The target is a bacterial Tim44-like domain-containing protein, and the binder is a nanobody.

Target sequence: MRRDLDAYRHLLGDQLAREYEQHFAEMRQKGQINKLESIAVRAIEIIAAGSDGREDFVTLLLTANLLDYTVDDKSGELISGSMTTPVKFAEEWTWARSVGTQNWRLEGIKEA

Starting nanobody, numbered sequentially along the chain: EVQLVESGGGLVQAGGSLRLSCVASGISDSNSILAWYRQPPGNERDWVATIINDMPIYADSVKGRFTVSRDNAKNTLYLQMNSLEPEDTATYYCWDLLNDIWGQGTLVTVSS

In silico complex, binder last:
Amino acid sequence: MRRDLDAYRHLLGDQLAREYEQHFAEMRQKGQINKLESIAVRAIEIIAAGSDGREDFVTLLLTANLLDYTVDDKSGELISGSMTTPVKFAEEWTWARSVGTQNWRLEGIKEA
Amino acid sequence: EVQLVESGGGLVQAGGSLRLSCVASGISDSNSILAWYRQPPGNERDWVATIINDMPIYADSVKGRFTVSRDNAKNTLYLQMNSLEPEDTATYYCWDLLNDIWGQGTLVTVSS
């Protein structure tokens, strides 16, 4: 199963969505697309922060209500989830930068 | 020794607009992770928006009505609030998430 990157492009803009795509490129081999739509972000919270002397890290918990469903890549038929009933959604986003630099890059995403 | 000072709050009629400012003193990181929170009278602080690099993410309750921007030359984060509703009445705070630094807050009162 792979996730449709349009949700992240909508949420994060094109530049950050391309960085996210690089991290999830290997997920695209299953012939199914997971879609996230009607995203209502509830909170972004710091759950961890630190530095190892080479990089600064911060992990943010994003919580939202959204539509979460999976369709067949070719036919578009619904395989799982609901196109009409929102669910709670939570992901941990880890951002990093080199110590002494200013621009954050998305390092990883983990389902909560 | 970074300090954040909010300003621009006041009394405004429903449907009106207000622009809040958050001025950072000390050394500012132009790609810092900054947020706006608000605390309605008698309630807990609620997340409003977070900006990472130049990409804002909004709480659903304010999306389309509020806009976050920053002016790095002035070390200032802005919150443009349009189509204000009485439910937007709160003390508004800016927060530097990485340094765990809050401003003193600026009160916004929206009258019906």

The site spans target strand residues A40–I46, V58 and W93–R97, helical L11 and L12, and the Q102–W104 loop. All structures and binding effects are computed, not measured. Each mutant is compared with the template, the best design up to that point.

## Mutant 1

Relative to the starting template, S30→T, N53→F and A59→Y seem to disfavor complex formation. Binder S30 hydrogen-bonds to target Q102, N53 to the target W104 backbone, and A59 grazes target V41. Phenylalanine cannot supply asparagine's hydrogen bond, a possible cause, but the mutant has no reliable pose.

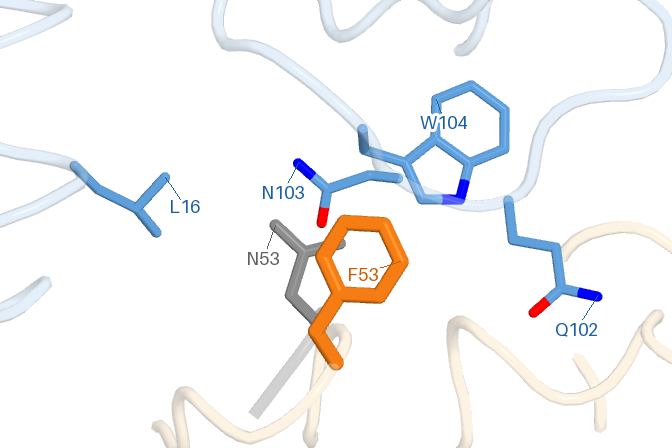
N53→F overlaid on the template pose near target Q102–W104, with the old side chain gray, the new orange and the target blue. Only one of the repeated predictions is pictured each time, with dashes for its possible hydrogen bonds; the description keeps to bonds found in a majority of the models.

## Mutant 2

Once D29→E, P56→G and I57→N are in the sequence, predicted affinity is much lower. Binder D29 forms a salt bridge with target R97, P56 grazes target L11, and I57 packs against target V41 and I44. The new pose is uncertain, though polar asparagine plausibly suits that hydrophobic patch poorly.

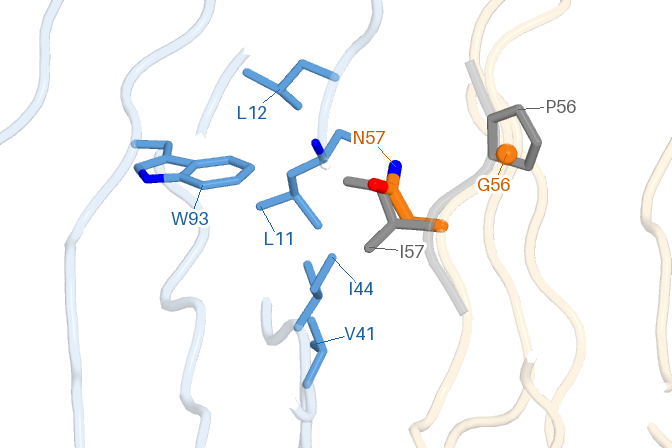
I57→N and P56→G overlaid on the template pose near target L11, V41 and I44.

## Mutant 3

The complex bearing P56→V and W95→Y is likely tighter than with the template. Binder V56 makes no steady contact, while Y95 brushes target I46, which the tryptophan did not consistently reach. Binder L97 loses its packing on I46, so the contacts do not readily explain the gain. Both mutations enter the template.

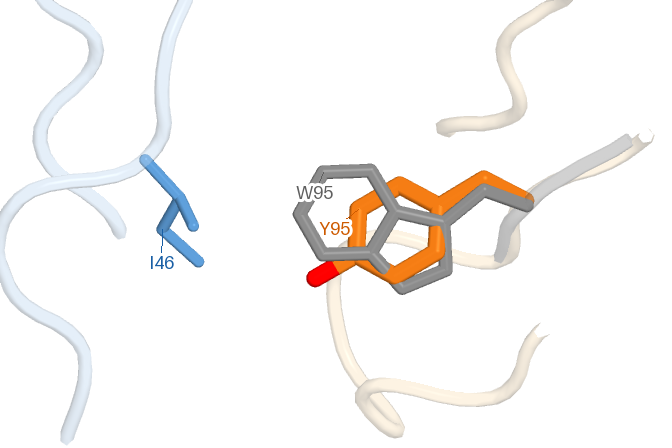
Binder W95→Y beside target I46.

## Mutant 4

D29→V, M55→L and L98→V seem to leave complex formation essentially unaffected. Binder position 29 loses a backbone hydrogen bond to target Q102. L55 retains target L12 and W95 but releases L16, and V98 only skims target W104. New packing of binder I33 on target V58 may compensate. The template is unchanged.

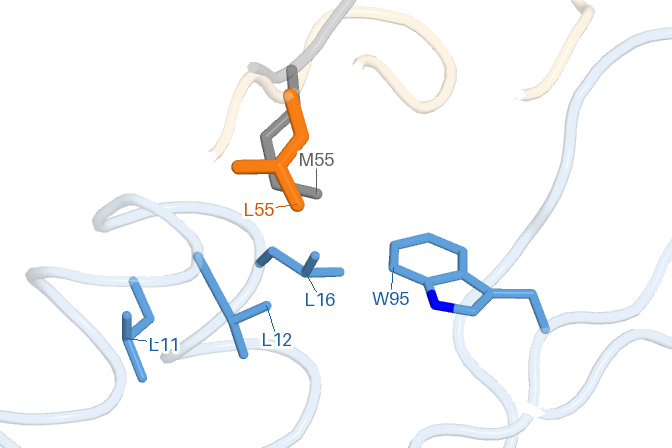
M55→L near target L12, L16 and W95.

## Mutant 5

With S30→E and I52→Q, predicted affinity falls sharply. Binder S30 lies loosely against target R97 and Q102, and I52 packs on target W95. Placing a polar amide against that ring may be costly, but no dependable pose emerges and neither mutation is isolated.

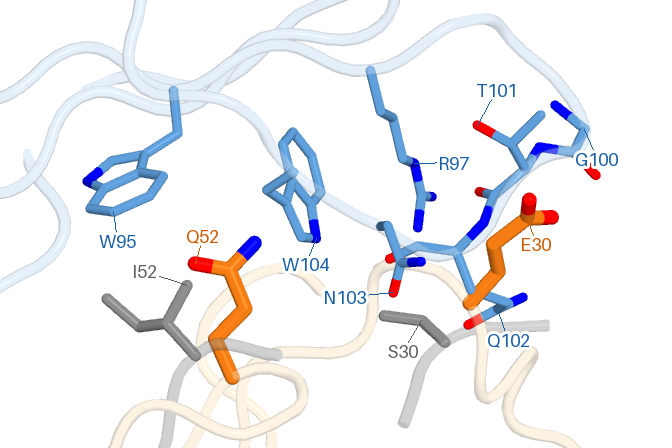
I52→Q and S30→E overlaid on the template pose near target W95, R97 and Q102.

## Mutant 6

The complex bearing N31→K, T50→W and L97→Y is likely far looser. The original binder residues lightly touch target Q102, I44, and I46 with L60, respectively. All the replacements are larger, so crowding is possible, although the mutant cannot be placed reliably.

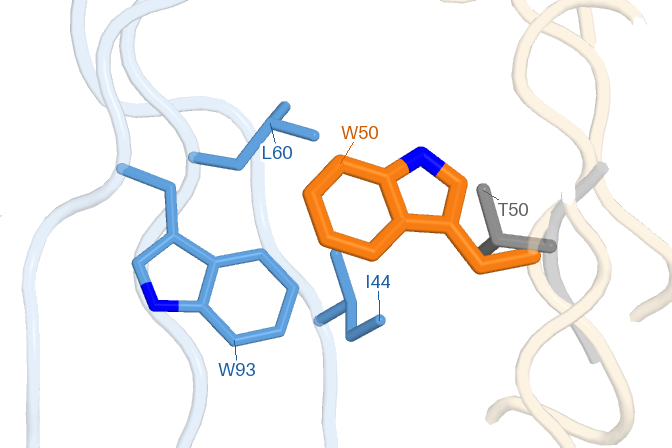
T50→W overlaid on the template pose near target I44, L60 and W93.

## Mutant 7

I33→Y, N53→I and A59→W seem to strongly disfavor complex formation. Binder I33 and N53 both lie against target W104, and A59 is near target V41. Added bulk or the loss of N53's hydrogen bond could be responsible, but the pose is unresolved.

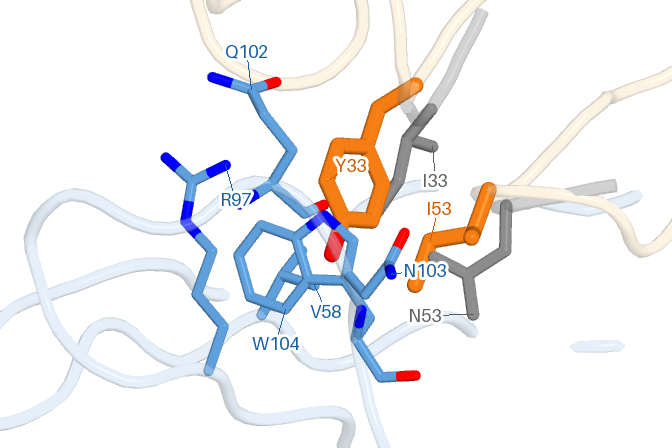
N53→I and I33→Y overlaid on the template pose near target N103 and W104.

## Mutant 8

Once T50→S, N53→L and M55→P are present, predicted affinity is much lower. Binder T50 grazes target I44, and M55 packs on target L12, L16 and W95. Leucine removes the amide that bonds to target W104, and proline may distort CDR2. Without a trustworthy pose, the cause remains open.

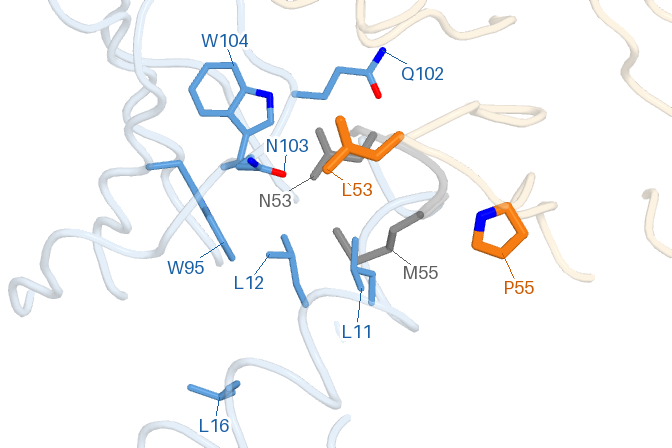
N53→L and M55→P near target L12, W95 and W104.

## Mutant 9

The complex bearing T50→R alone is likely far looser. Binder T50 makes only slight contact with target I44, yet arginine here leaves no reliable pose. A long, charged side chain probably fits poorly beside this hydrophobic strand residue.

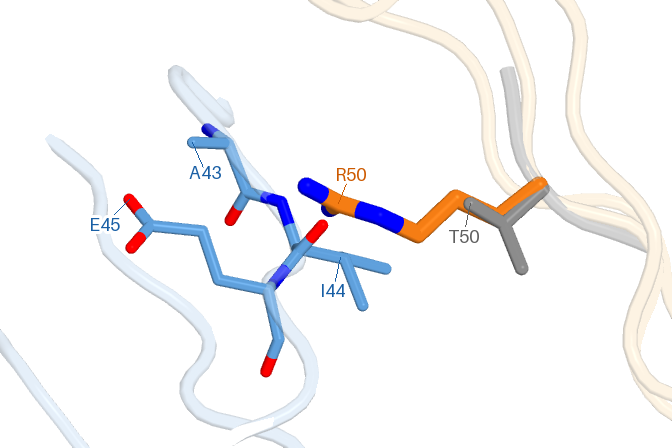
T50→R overlaid on the template pose near target A43, I44 and E45.

## Mutant 10

S32→T, I57→M and Y58→D seem to disfavor complex formation. Binder position 32 loses hydrogen bonds to target Q102 and W104. M57 keeps target I44 but gives up V41 and W93, while D58, like the tyrosine, only grazes V41. Binder M55 shifts from target L12 and L16 to Y8 and L11. Poorer coverage by position 57 may contribute.

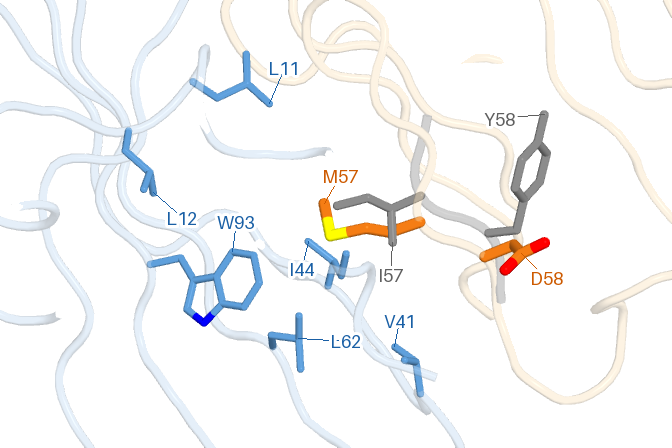
I57→M and Y58→D near target V41, I44 and W93.

## Mutant 11

With L97→A, predicted affinity is higher. Binder L97 only brushes target I46 and L60, whereas alanine packs on I46. Binder I33 gains packing on target V58 and W95, and N31 gains a hydrogen bond to the target Q102 backbone, though N53 loses packing on target N103. The smaller residue probably lets the surfaces settle closer. This mutant becomes the template.

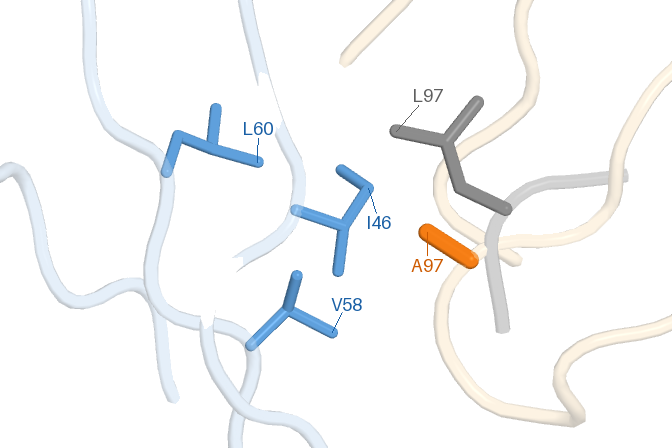
L97→A near target I46, V58 and L60.

## Mutant 12

The complex bearing M55→A is likely no different from the template's. Binder A55 packs on target L12 just as methionine does, suggesting that a long side chain adds little here. Methionine is retained.

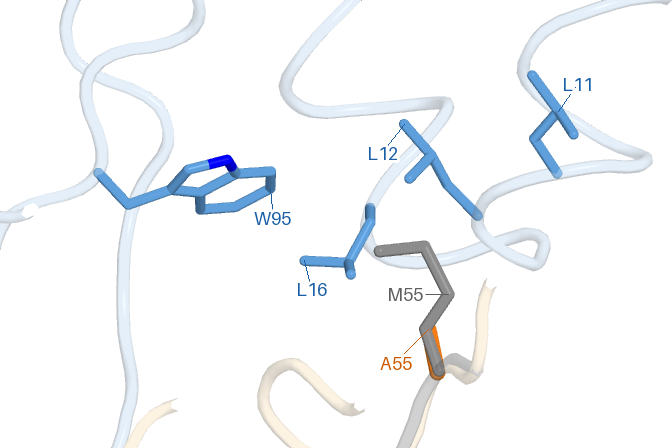
M55→A near target L11, L12 and W95.

## Mutant 13

I52→V seems to leave complex formation about the same. Binder V52 preserves packing on target W95 and W104, consistent with either branched hydrophobic residue sufficing. Binder S30 gains a hydrogen bond to target Q102, while binder D29 approaches the like-charged target D56. Isoleucine is retained.

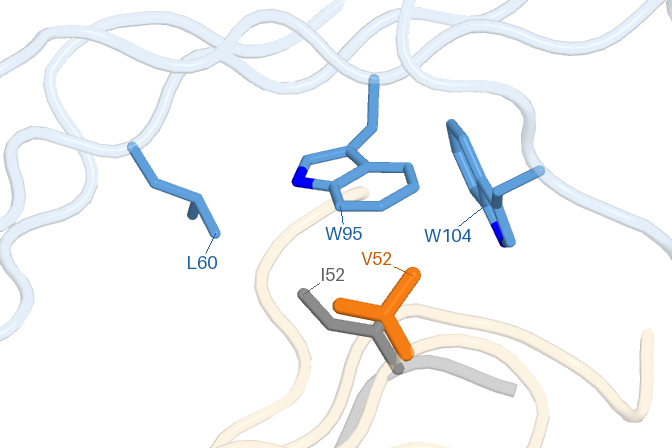
I52→V near target W95 and W104.

## Mutant 14

Once S30→R, S32→G and D100→Q are in the sequence, predicted affinity is higher. Binder S30 only grazes target Q102, whereas R30 packs on it and hydrogen-bonds through its backbone to target R97. G32 keeps slight contact with target W104, and Q100 newly brushes target A49. Binder I52 and L98 lose packing on W104. Arginine's longer reach may help, but its effect is not isolated. All three mutations enter the template.

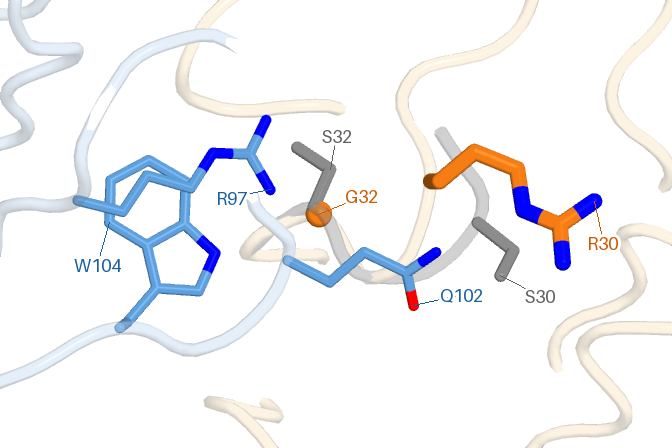
S30→R and S32→G near target R97, Q102 and W104.

## Mutant 15

The complex bearing R30→S, N31→I and L98→V is likely far looser. Binder S30 barely reaches target Q102. I31 packs on Q102 and takes over the backbone bond to target R97, but loses asparagine's hydrogen bonds to Q102 and W104. V98 trades target G50, D56 and V58 for W104. Since S30 and V98 appear together in mutant 4 without penalty, N31→I is a suspect, although the template has since changed.

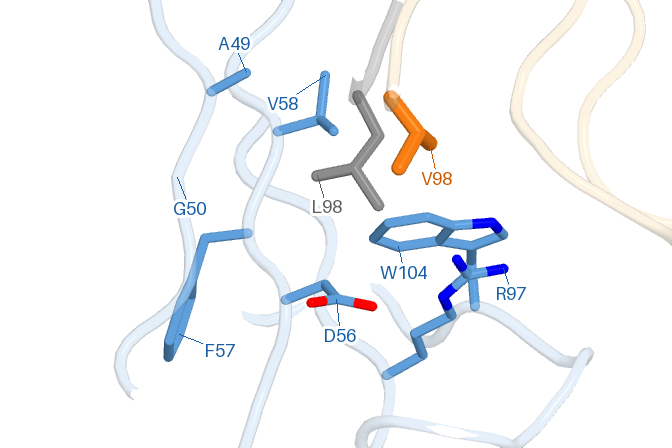
L98→V near target G50, D56, V58 and W104.

## Mutant 16

R30→T, I33→V and N53→W seem to strongly disfavor complex formation. In the template, binder R30 engages target R97 and Q102, I33 packs on target V58, W95 and W104, and N53 hydrogen-bonds to target N103 and W104. The mutant has no reliable pose, like every other in which N53 becomes hydrophobic.

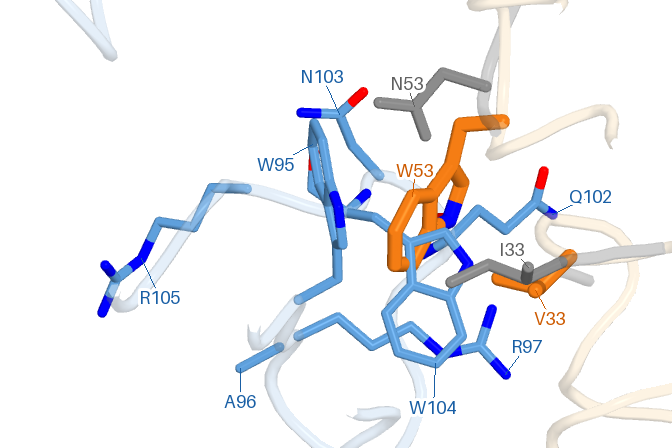
N53→W and I33→V overlaid on the template pose near target W95, N103 and W104.

## Overall design and target preferences

Mutant 14 is the best design, with a confidently modelled interface and much stronger predicted binding than the start. It carries S30→R, S32→G, P56→V, W95→Y, L97→A and D100→Q.

Final sequence: EVQLVESGGGLVQAGGSLRLSCVASGISDRNGILAWYRQPPGNERDWVATIINDMVIYADSVKGRFTVSRDNAKNTLYLQMNSLEPEDTATYYCYDALNQIWGQGTLVTVSS

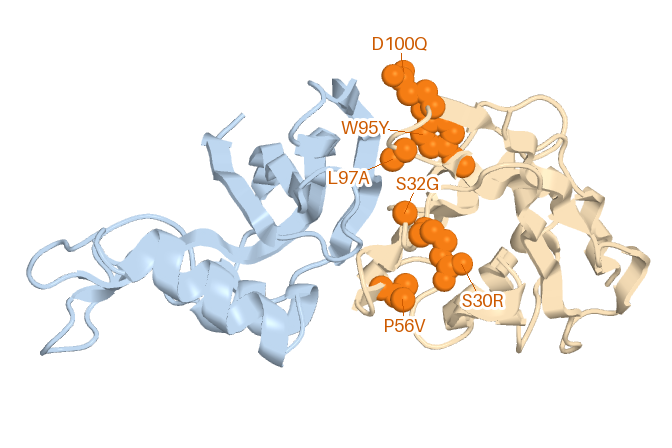
The final complex, with the target pale blue, the binder pale orange and the mutated side chains as orange spheres.

The predictions favor a hydrophobic center with a polar edge. Binder W47 and I57 cover target V41 and I44, while I33 and isoleucine or valine at 52 meet target W95. In binder CDR3, Y95, a small A97 and L98 together cover target I46 and V58. Binder position 55 tolerates alanine as well as methionine against target L12.

At the edge, the favored design keeps asparagines at binder positions 31 and 53 to hydrogen-bond with the target Q102–W104 loop, with R30 against Q102 and D29 paired with target R97. Framework Y37 and D60, never varied, hydrogen-bond to the backbone of target I44 and V41.

The predictions argue against arginine at binder position 50. They also caution against hydrophobic replacements of N31 or N53 and polar residues at 52 or 57, although these appear only alongside other mutations.